# Seeing What Each Side Chain Does in a Thioredoxin Minibinder

The target is a thioredoxin, a small protein that uses a pair of cysteines to reduce disulfide bonds. Its site for the binder lies beside those cysteines and consists mostly of loops, bordered by helices and a strand.

Target sequence: MAITESSDSSFEADVLNSDLPVLVDFWAEWCGPCKMIGPILEELDNEISDKIKIVKVDVDNNNQTAMKFAIRSIPTLIIVKDGAVISQHIGAASKAQLEEFINQNI

Starting minibinder, 79 residues: DYFGKRAERRARKFAKENNLNIEVIRGKDYIVVWLNGDAYEIAEIVYVSKEEEESPGLDELLARELREALAELRKHPVQ

Predicted structure:
Amino acid sequence: MAITESSDSSFEADVLNSDLPVLVDFWAEWCGPCKMIGPILEELDNEISDKIKIVKVDVDNNNQTAMKFAIRSIPTLIIVKDGAVISQHIGAASKAQLEEFINQNI
Amino acid sequence: DYFGKRAERRARKFAKENNLNIEVIRGKDYIVVWLNGDAYEIAEIVYVSKEEEESPGLDELLARELREALAELRKHPVQ
């Protein structure tokens, strides 16, 4: 099962209206460090998808969403719960760092 | 369309002067400037709205935003 790729048009449904907390990964194809996080997110999605939904947003193709959340650096991960951003992580992260980030916020 | 030419020109000059890679993406009423370099673990984004591009304060806004972007890049070096 692949991680949801959200967009400017679907972000409200995919993220803001989600019943679960959502981890949102802002990334771009040209961003090397961003692409290193992808495989880690796939592992986490297989392990904890009943506790948190993982979503990716390609900022090259979804600039409006990136602007709305004031995303100035990538990779950036946010956690959204009940329609509100509750935490943010900027920069690369190990699996352990991502696990801690998620567990502190669910 | 003449929209965004001032901001793009200034951003490309800044990137060249600082040995940064740059990508410029144009939307309907904004542009996005991406800055990075092989030595950094992040990329920085500068947004310029159409209103800002057309304003007399563009040069000061861009100088500030571009310098802040470079400063942030330098906080995240490749290890």

At the start, the binder's third strand and the loop before it form backbone hydrogen bonds with target R72 and I74. Its first two strands cover target W30, V59, D60, N63 and M67.

Each step changes the working design, meaning the best variant so far. All structures and shifts in binding here are computed predictions, with no measurement to confirm them.

## Step 1: N36->W

Q: Does N36->W raise, lower or preserve predicted binding?

A: It raises it greatly. On the binder's second strand, asparagine only grazes target W30, whereas tryptophan rests against it. Burying two large aromatic surfaces probably outweighs the costs: binder W34 loses its hydrogen bond to target D60, and binder E23 ends up near that same acid. W34 also gains contact with target R72 and S73. The change is kept.

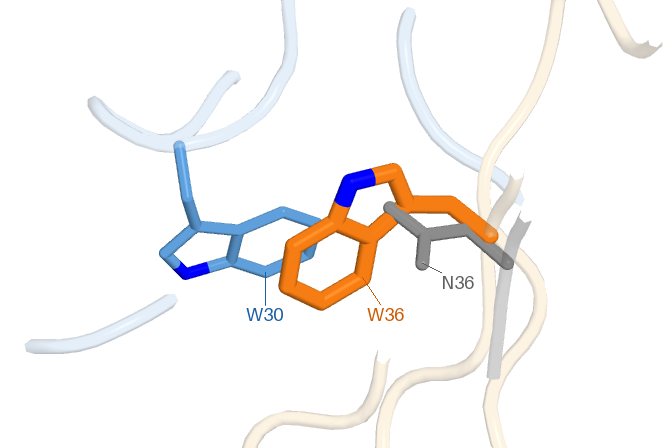
N36->W beside target W30, with the old side chain gray, the new one orange and the target blue. Dashes in these pictures mark polar contacts in a single prediction; the text follows the consensus of the predictions, so the two can differ.

## Step 2: I42->V and E44->L

Q: Relative to the working design, would I42->V with E44->L be expected to raise or lower binding?

A: Lower it, most likely by a lot. Leucine on the third strand still touches target S73 but cannot hydrogen-bond to it as glutamate does. The shorter valine in the loop also loosens contact with that serine. Either loss could matter, and neither change is kept.

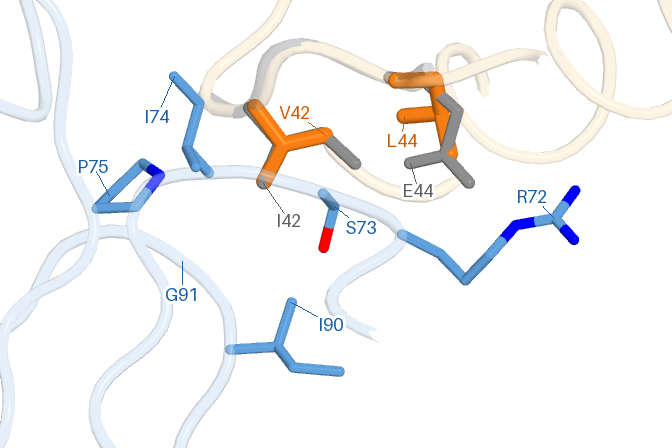
I42->V and E44->L near target R72, S73 and I74.

## Step 3: E41->W and A43->L

Q: Is E41->W with A43->L neutral for predicted binding?

A: No, it is very detrimental. In the working design, binder A43 nestles against target W30 and I74, while its loop neighbor E41 skims the surface. The variant cannot be placed reliably on the target, so crowding by the larger side chains is only a guess. Both are dropped.

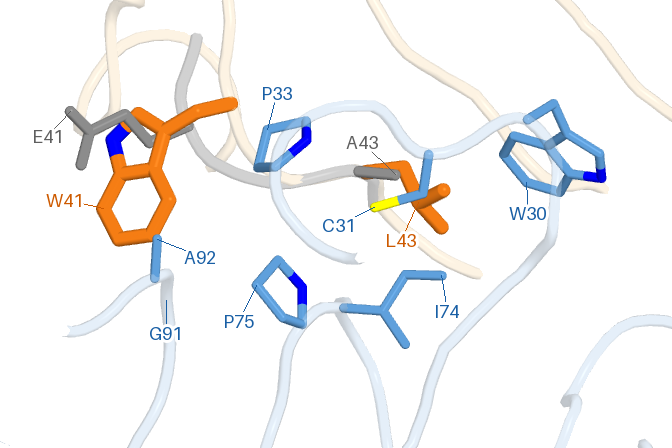
E41->W and A43->L with target residues including W30, P33 and I74.

## Step 4: E65->I

Q: How is the E65->I variant predicted to fare against the working design?

A: It fares worse. From the binder's third helix, E65 forms a salt bridge with target R72. Uncharged isoleucine finds no lasting contact, so the missing charge pair is the likely cause. Glutamate stays.

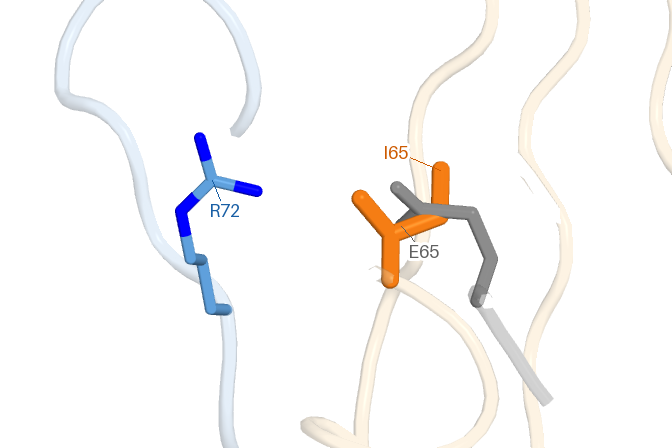
E65->I and target R72.

## Step 5: E41->F

Q: Does E41->F strengthen, weaken or preserve modelled binding?

A: It weakens it. Glutamate in the binder's loop only brushes target P33, I74, P75 and A92, while phenylalanine settles against P33 and G91. The added packing does not explain the result, though this edge position may prefer a polar side chain. The change is dropped.

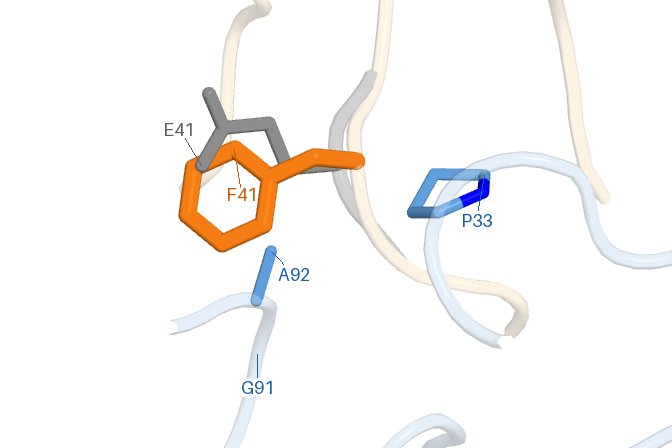
E41->F beside target P33, G91 and A92.

## Step 6: E23->W

Q: Should we expect E23->W to raise or lower binding?

A: Lower it, and sharply. Binder E23, on the first strand, touches target W30 and sits near the like charge of target D60. Tryptophan removes that charge, yet the variant has no dependable bound arrangement. Its bulk may not fit, but there are no trustworthy contacts to check. It is set aside.

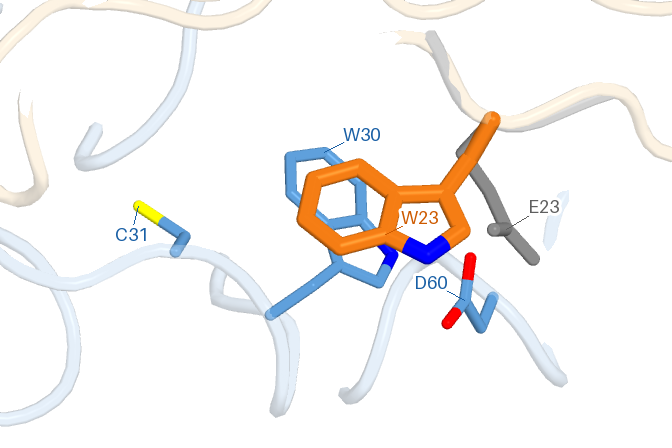
E23->W laid onto the earlier design's pose, with target W30, C31 and D60.

## Step 7: A43->G

Q: Is A43->G a neutral change as far as predicted binding goes?

A: No, it is detrimental. Glycine keeps the backbone hydrogen bond to target I74 but loses alanine's packing against target W30 and I74. That methyl group appears to fill useful space, and glycine may also loosen the loop. Alanine stays.

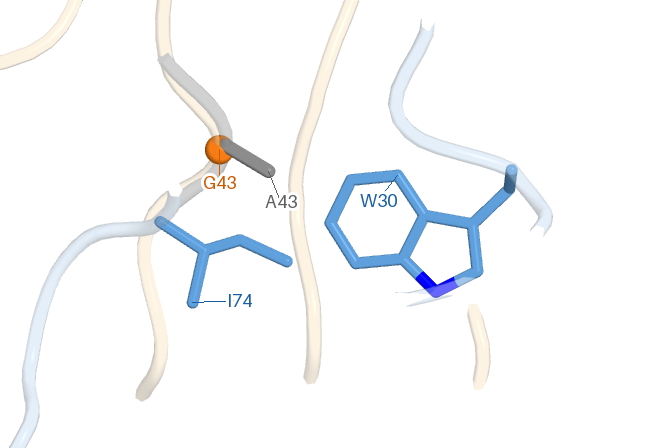
A43->G beside target W30 and I74.

## Step 8: E23->K and Y47->I

Q: How does the variant with E23->K and Y47->I fare in the predictions?

A: It fares better. Lysine forms a salt bridge with target D60, turning a likely repulsion into an attraction. On the third strand, isoleucine keeps tyrosine's contact with target M67. The charge reversal is a plausible explanation, but the two effects cannot be separated. Both changes join the working design.

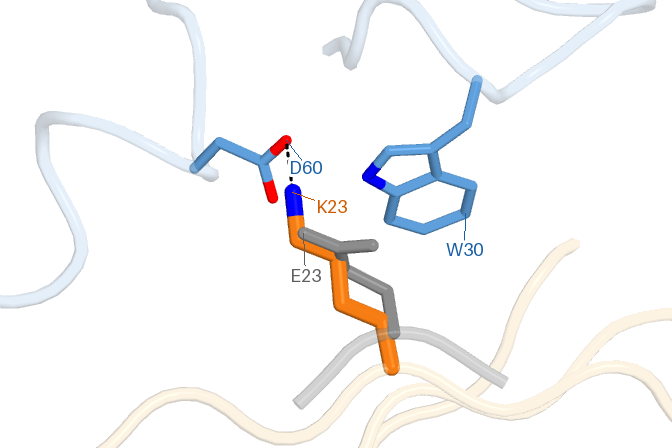
E23->K with target W30 and D60.

## Step 9: E72->P

Q: Does binder E72->P raise, lower or preserve computed binding?

A: It lowers it greatly. The glutamate hardly reaches target S73, and proline makes no stable contact. The position lies in the binder's third helix, however, where proline probably disrupts backbone hydrogen bonding. Such a distortion could explain why binder E44 loses its hydrogen bond to target S73 and binder W34 parts from target R72. The change is dropped.

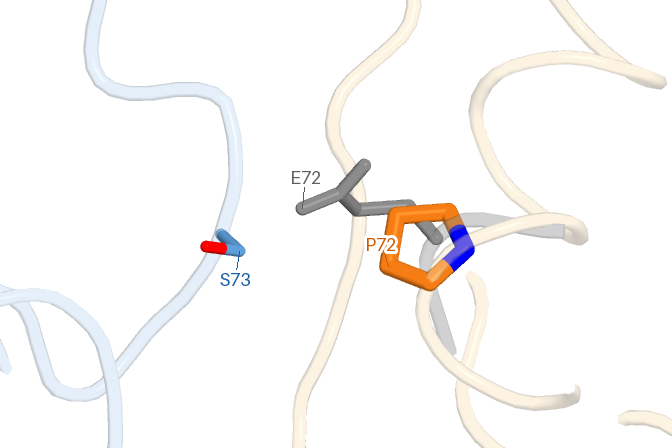
Binder E72->P and target S73.

## Step 10: A43->I

Q: Relative to the working design, is A43->I expected to raise or lower binding?

A: Lower it, by a wide margin. Isoleucine retains alanine's contacts and also reaches target C31, but binder W34 loses its packing against target R72 and S73. The branched side chain may be wedging the surfaces apart. Alanine remains.

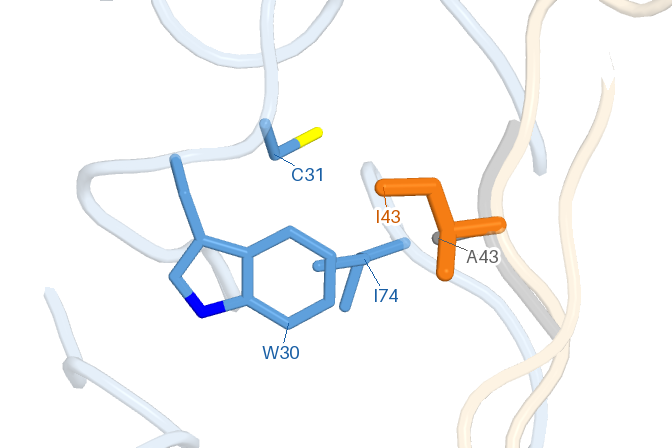
A43->I against target W30, C31 and I74.

## Step 11: I45->A

Q: Is I45->A neutral for modelled binding?

A: No, it is beneficial. On the third strand, alanine still touches target R72 and keeps the backbone pairing with it, although another hydrogen bond to that arginine goes. Binder I47 now reaches R72 too, and binder I25 meets target N63. A smaller side chain may let the sheet sit closer. The change is carried forward.

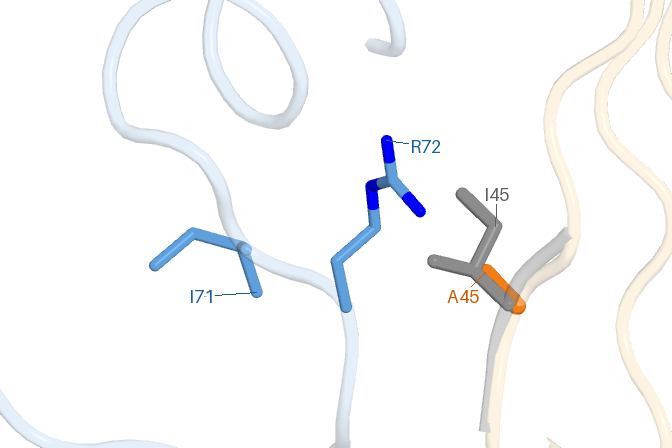
I45->A beside target I71 and R72.

## Step 12: I42->V and E44->Q

Q: How is I42->V with E44->Q predicted to compare with the working design?

A: It fares about equally. Glutamine preserves the hydrogen bond to target S73 and adds one to the backbone of target R72. Binder position 42 makes only glancing contact either way. Since step 2 has the same valine, its drop probably reflects the leucine at 44, where hydrogen bonding seems to matter more than charge. Neither change is adopted.

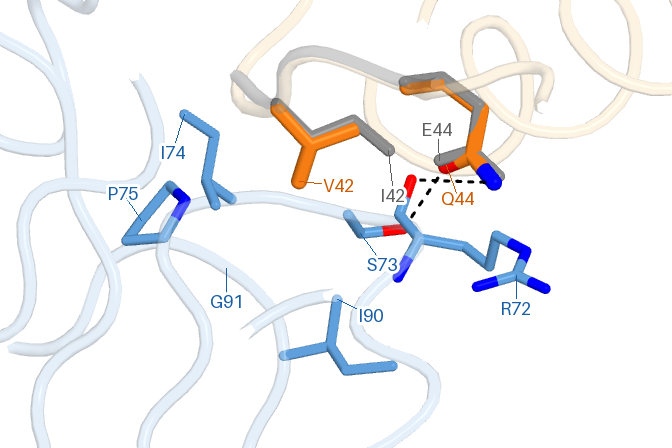
I42->V and E44->Q with target residues including R72, S73 and I74.

## Step 13: A43->M

Q: Does A43->M increase, reduce or preserve predicted binding?

A: It reduces it. Methionine keeps the loop's contacts with target W30 and I74 and extends to target C31 and P33. The space probably suits something smaller, and methionine's flexibility may be why it costs less than isoleucine. Alanine stays.

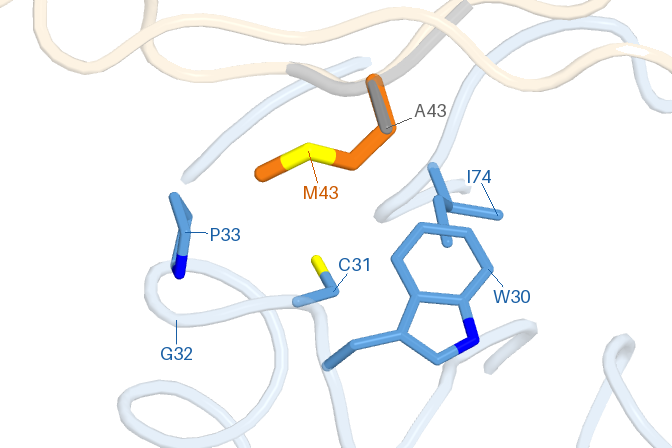
A43->M among target W30, C31, G32, P33 and I74.

## Step 14: Y30->F and E41->P

Q: Would Y30->F with E41->P be expected to raise or lower binding?

A: Lower it, most likely. On the binder's second strand, phenylalanine still lies against target N63 and M67 but lacks the hydroxyl that hydrogen-bonds to N63. Proline in the loop gives up faint contacts with target I74 and A92. This pair alone cannot show which matters, and both are dropped.

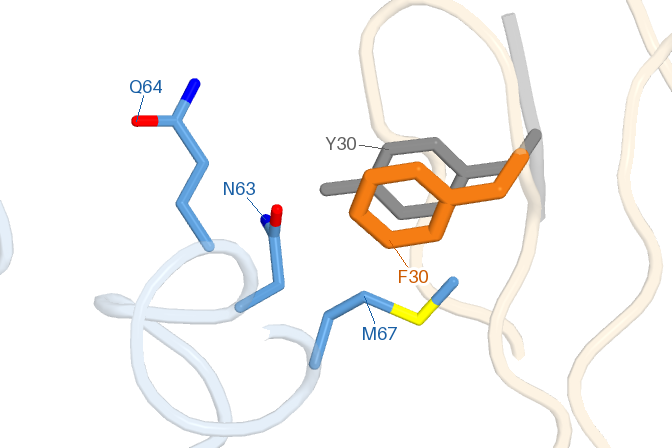
Y30->F near target N63, Q64 and M67.

## Step 15: I25->L and E41->D

Q: Is I25->L with E41->D neutral for computed binding?

A: Yes, roughly neutral. Leucine on the first strand stays against target D60 but loses target N63, while binder K23 gains contact with target W30. Aspartate keeps glutamate's charge and light contacts, which may be why it is tolerated. The working design is unchanged.

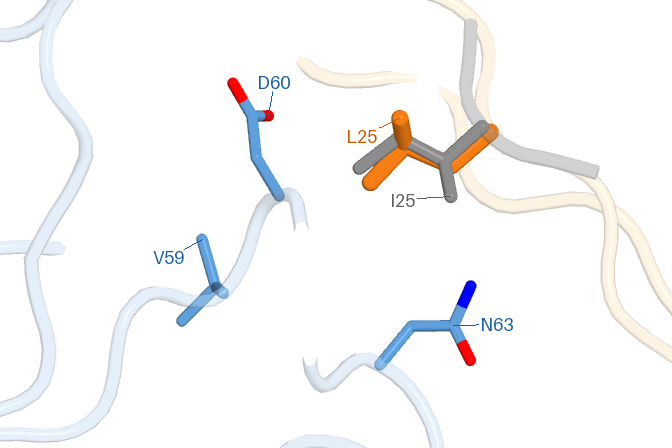
I25->L beside target V59, D60 and N63.

## Step 16: Y30->F and E52->K

Q: How does Y30->F with E52->K fare in the predictions?

A: About as well as the working design. The hydrogen bond to target N63 disappears again while the ring's packing remains, and binder K23 picks up target W30. Position 52, in the binder's second helix, has no persistent target contact with either charge. The tyrosine hydroxyl therefore looks dispensable. Neither change is kept.

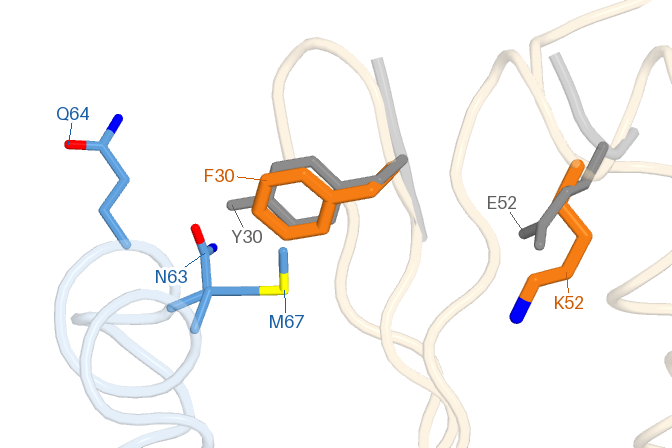
Y30->F and E52->K, with target N63, Q64 and M67.

## Step 17: E41->P

Q: Does E41->P alone raise, lower or preserve predicted binding?

A: It lowers it. Proline still grazes target P33 and P75 but no longer I74 or A92. Removing the acid or stiffening the loop could be responsible. Together with step 16, this points to proline as the cause of the drop in step 14. Glutamate stays.

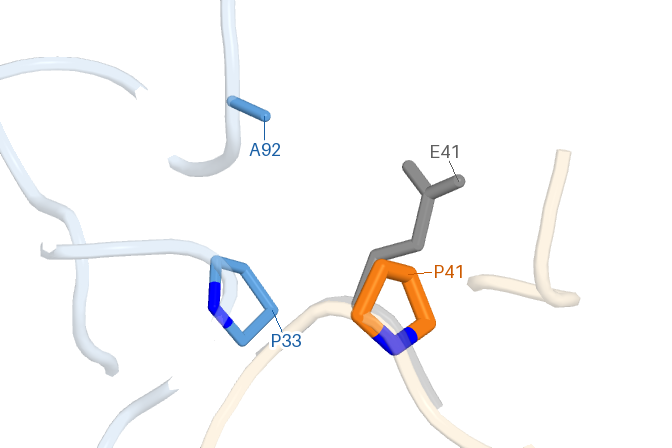
E41->P near target P33 and A92.

## What this target wants from a binder

The best variant is the one from step 11, carrying E23->K, N36->W, I45->A and Y47->I. It is predicted to bind far better than the start.

Final sequence: DYFGKRAERRARKFAKENNLNIKVIRGKDYIVVWLWGDAYEIAEAVIVSKEEEESPGLDELLARELREALAELRKHPVQ

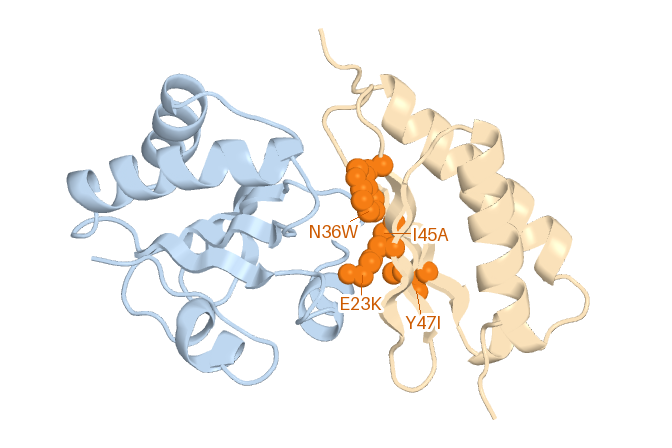
The final complex, with the target pale blue, the binder pale orange and side chains that differ from the start as orange spheres.

The predictions favor aromatic cover for target W30, supplied by binder W34 and W36, and backbone pairing with target I74 and R72 through binder positions 43 and 45. Small side chains suit that pairing. Alanine beats isoleucine at 45, and at 43 it beats glycine, isoleucine and methionine.

Around this core, they favor matched polar partners: lysine at binder 23 facing target D60, and glutamate or glutamine at 44 facing target S73. Glutamate at binder 65 also looks worth keeping, although its salt bridge to target R72 is not among the final design's main contacts. Binder I25, an aromatic ring at 30 and I47 cover the target's stretch from D60 to M67, while an acid does best at binder 41.

The predictions disfavor extra bulk at binder 43, tryptophan at 23, hydrophobic replacements at 41, 44 or 65, and proline at 41 or within the third helix at 72. On this surface, a side chain that touches more of the target does not necessarily improve predicted binding.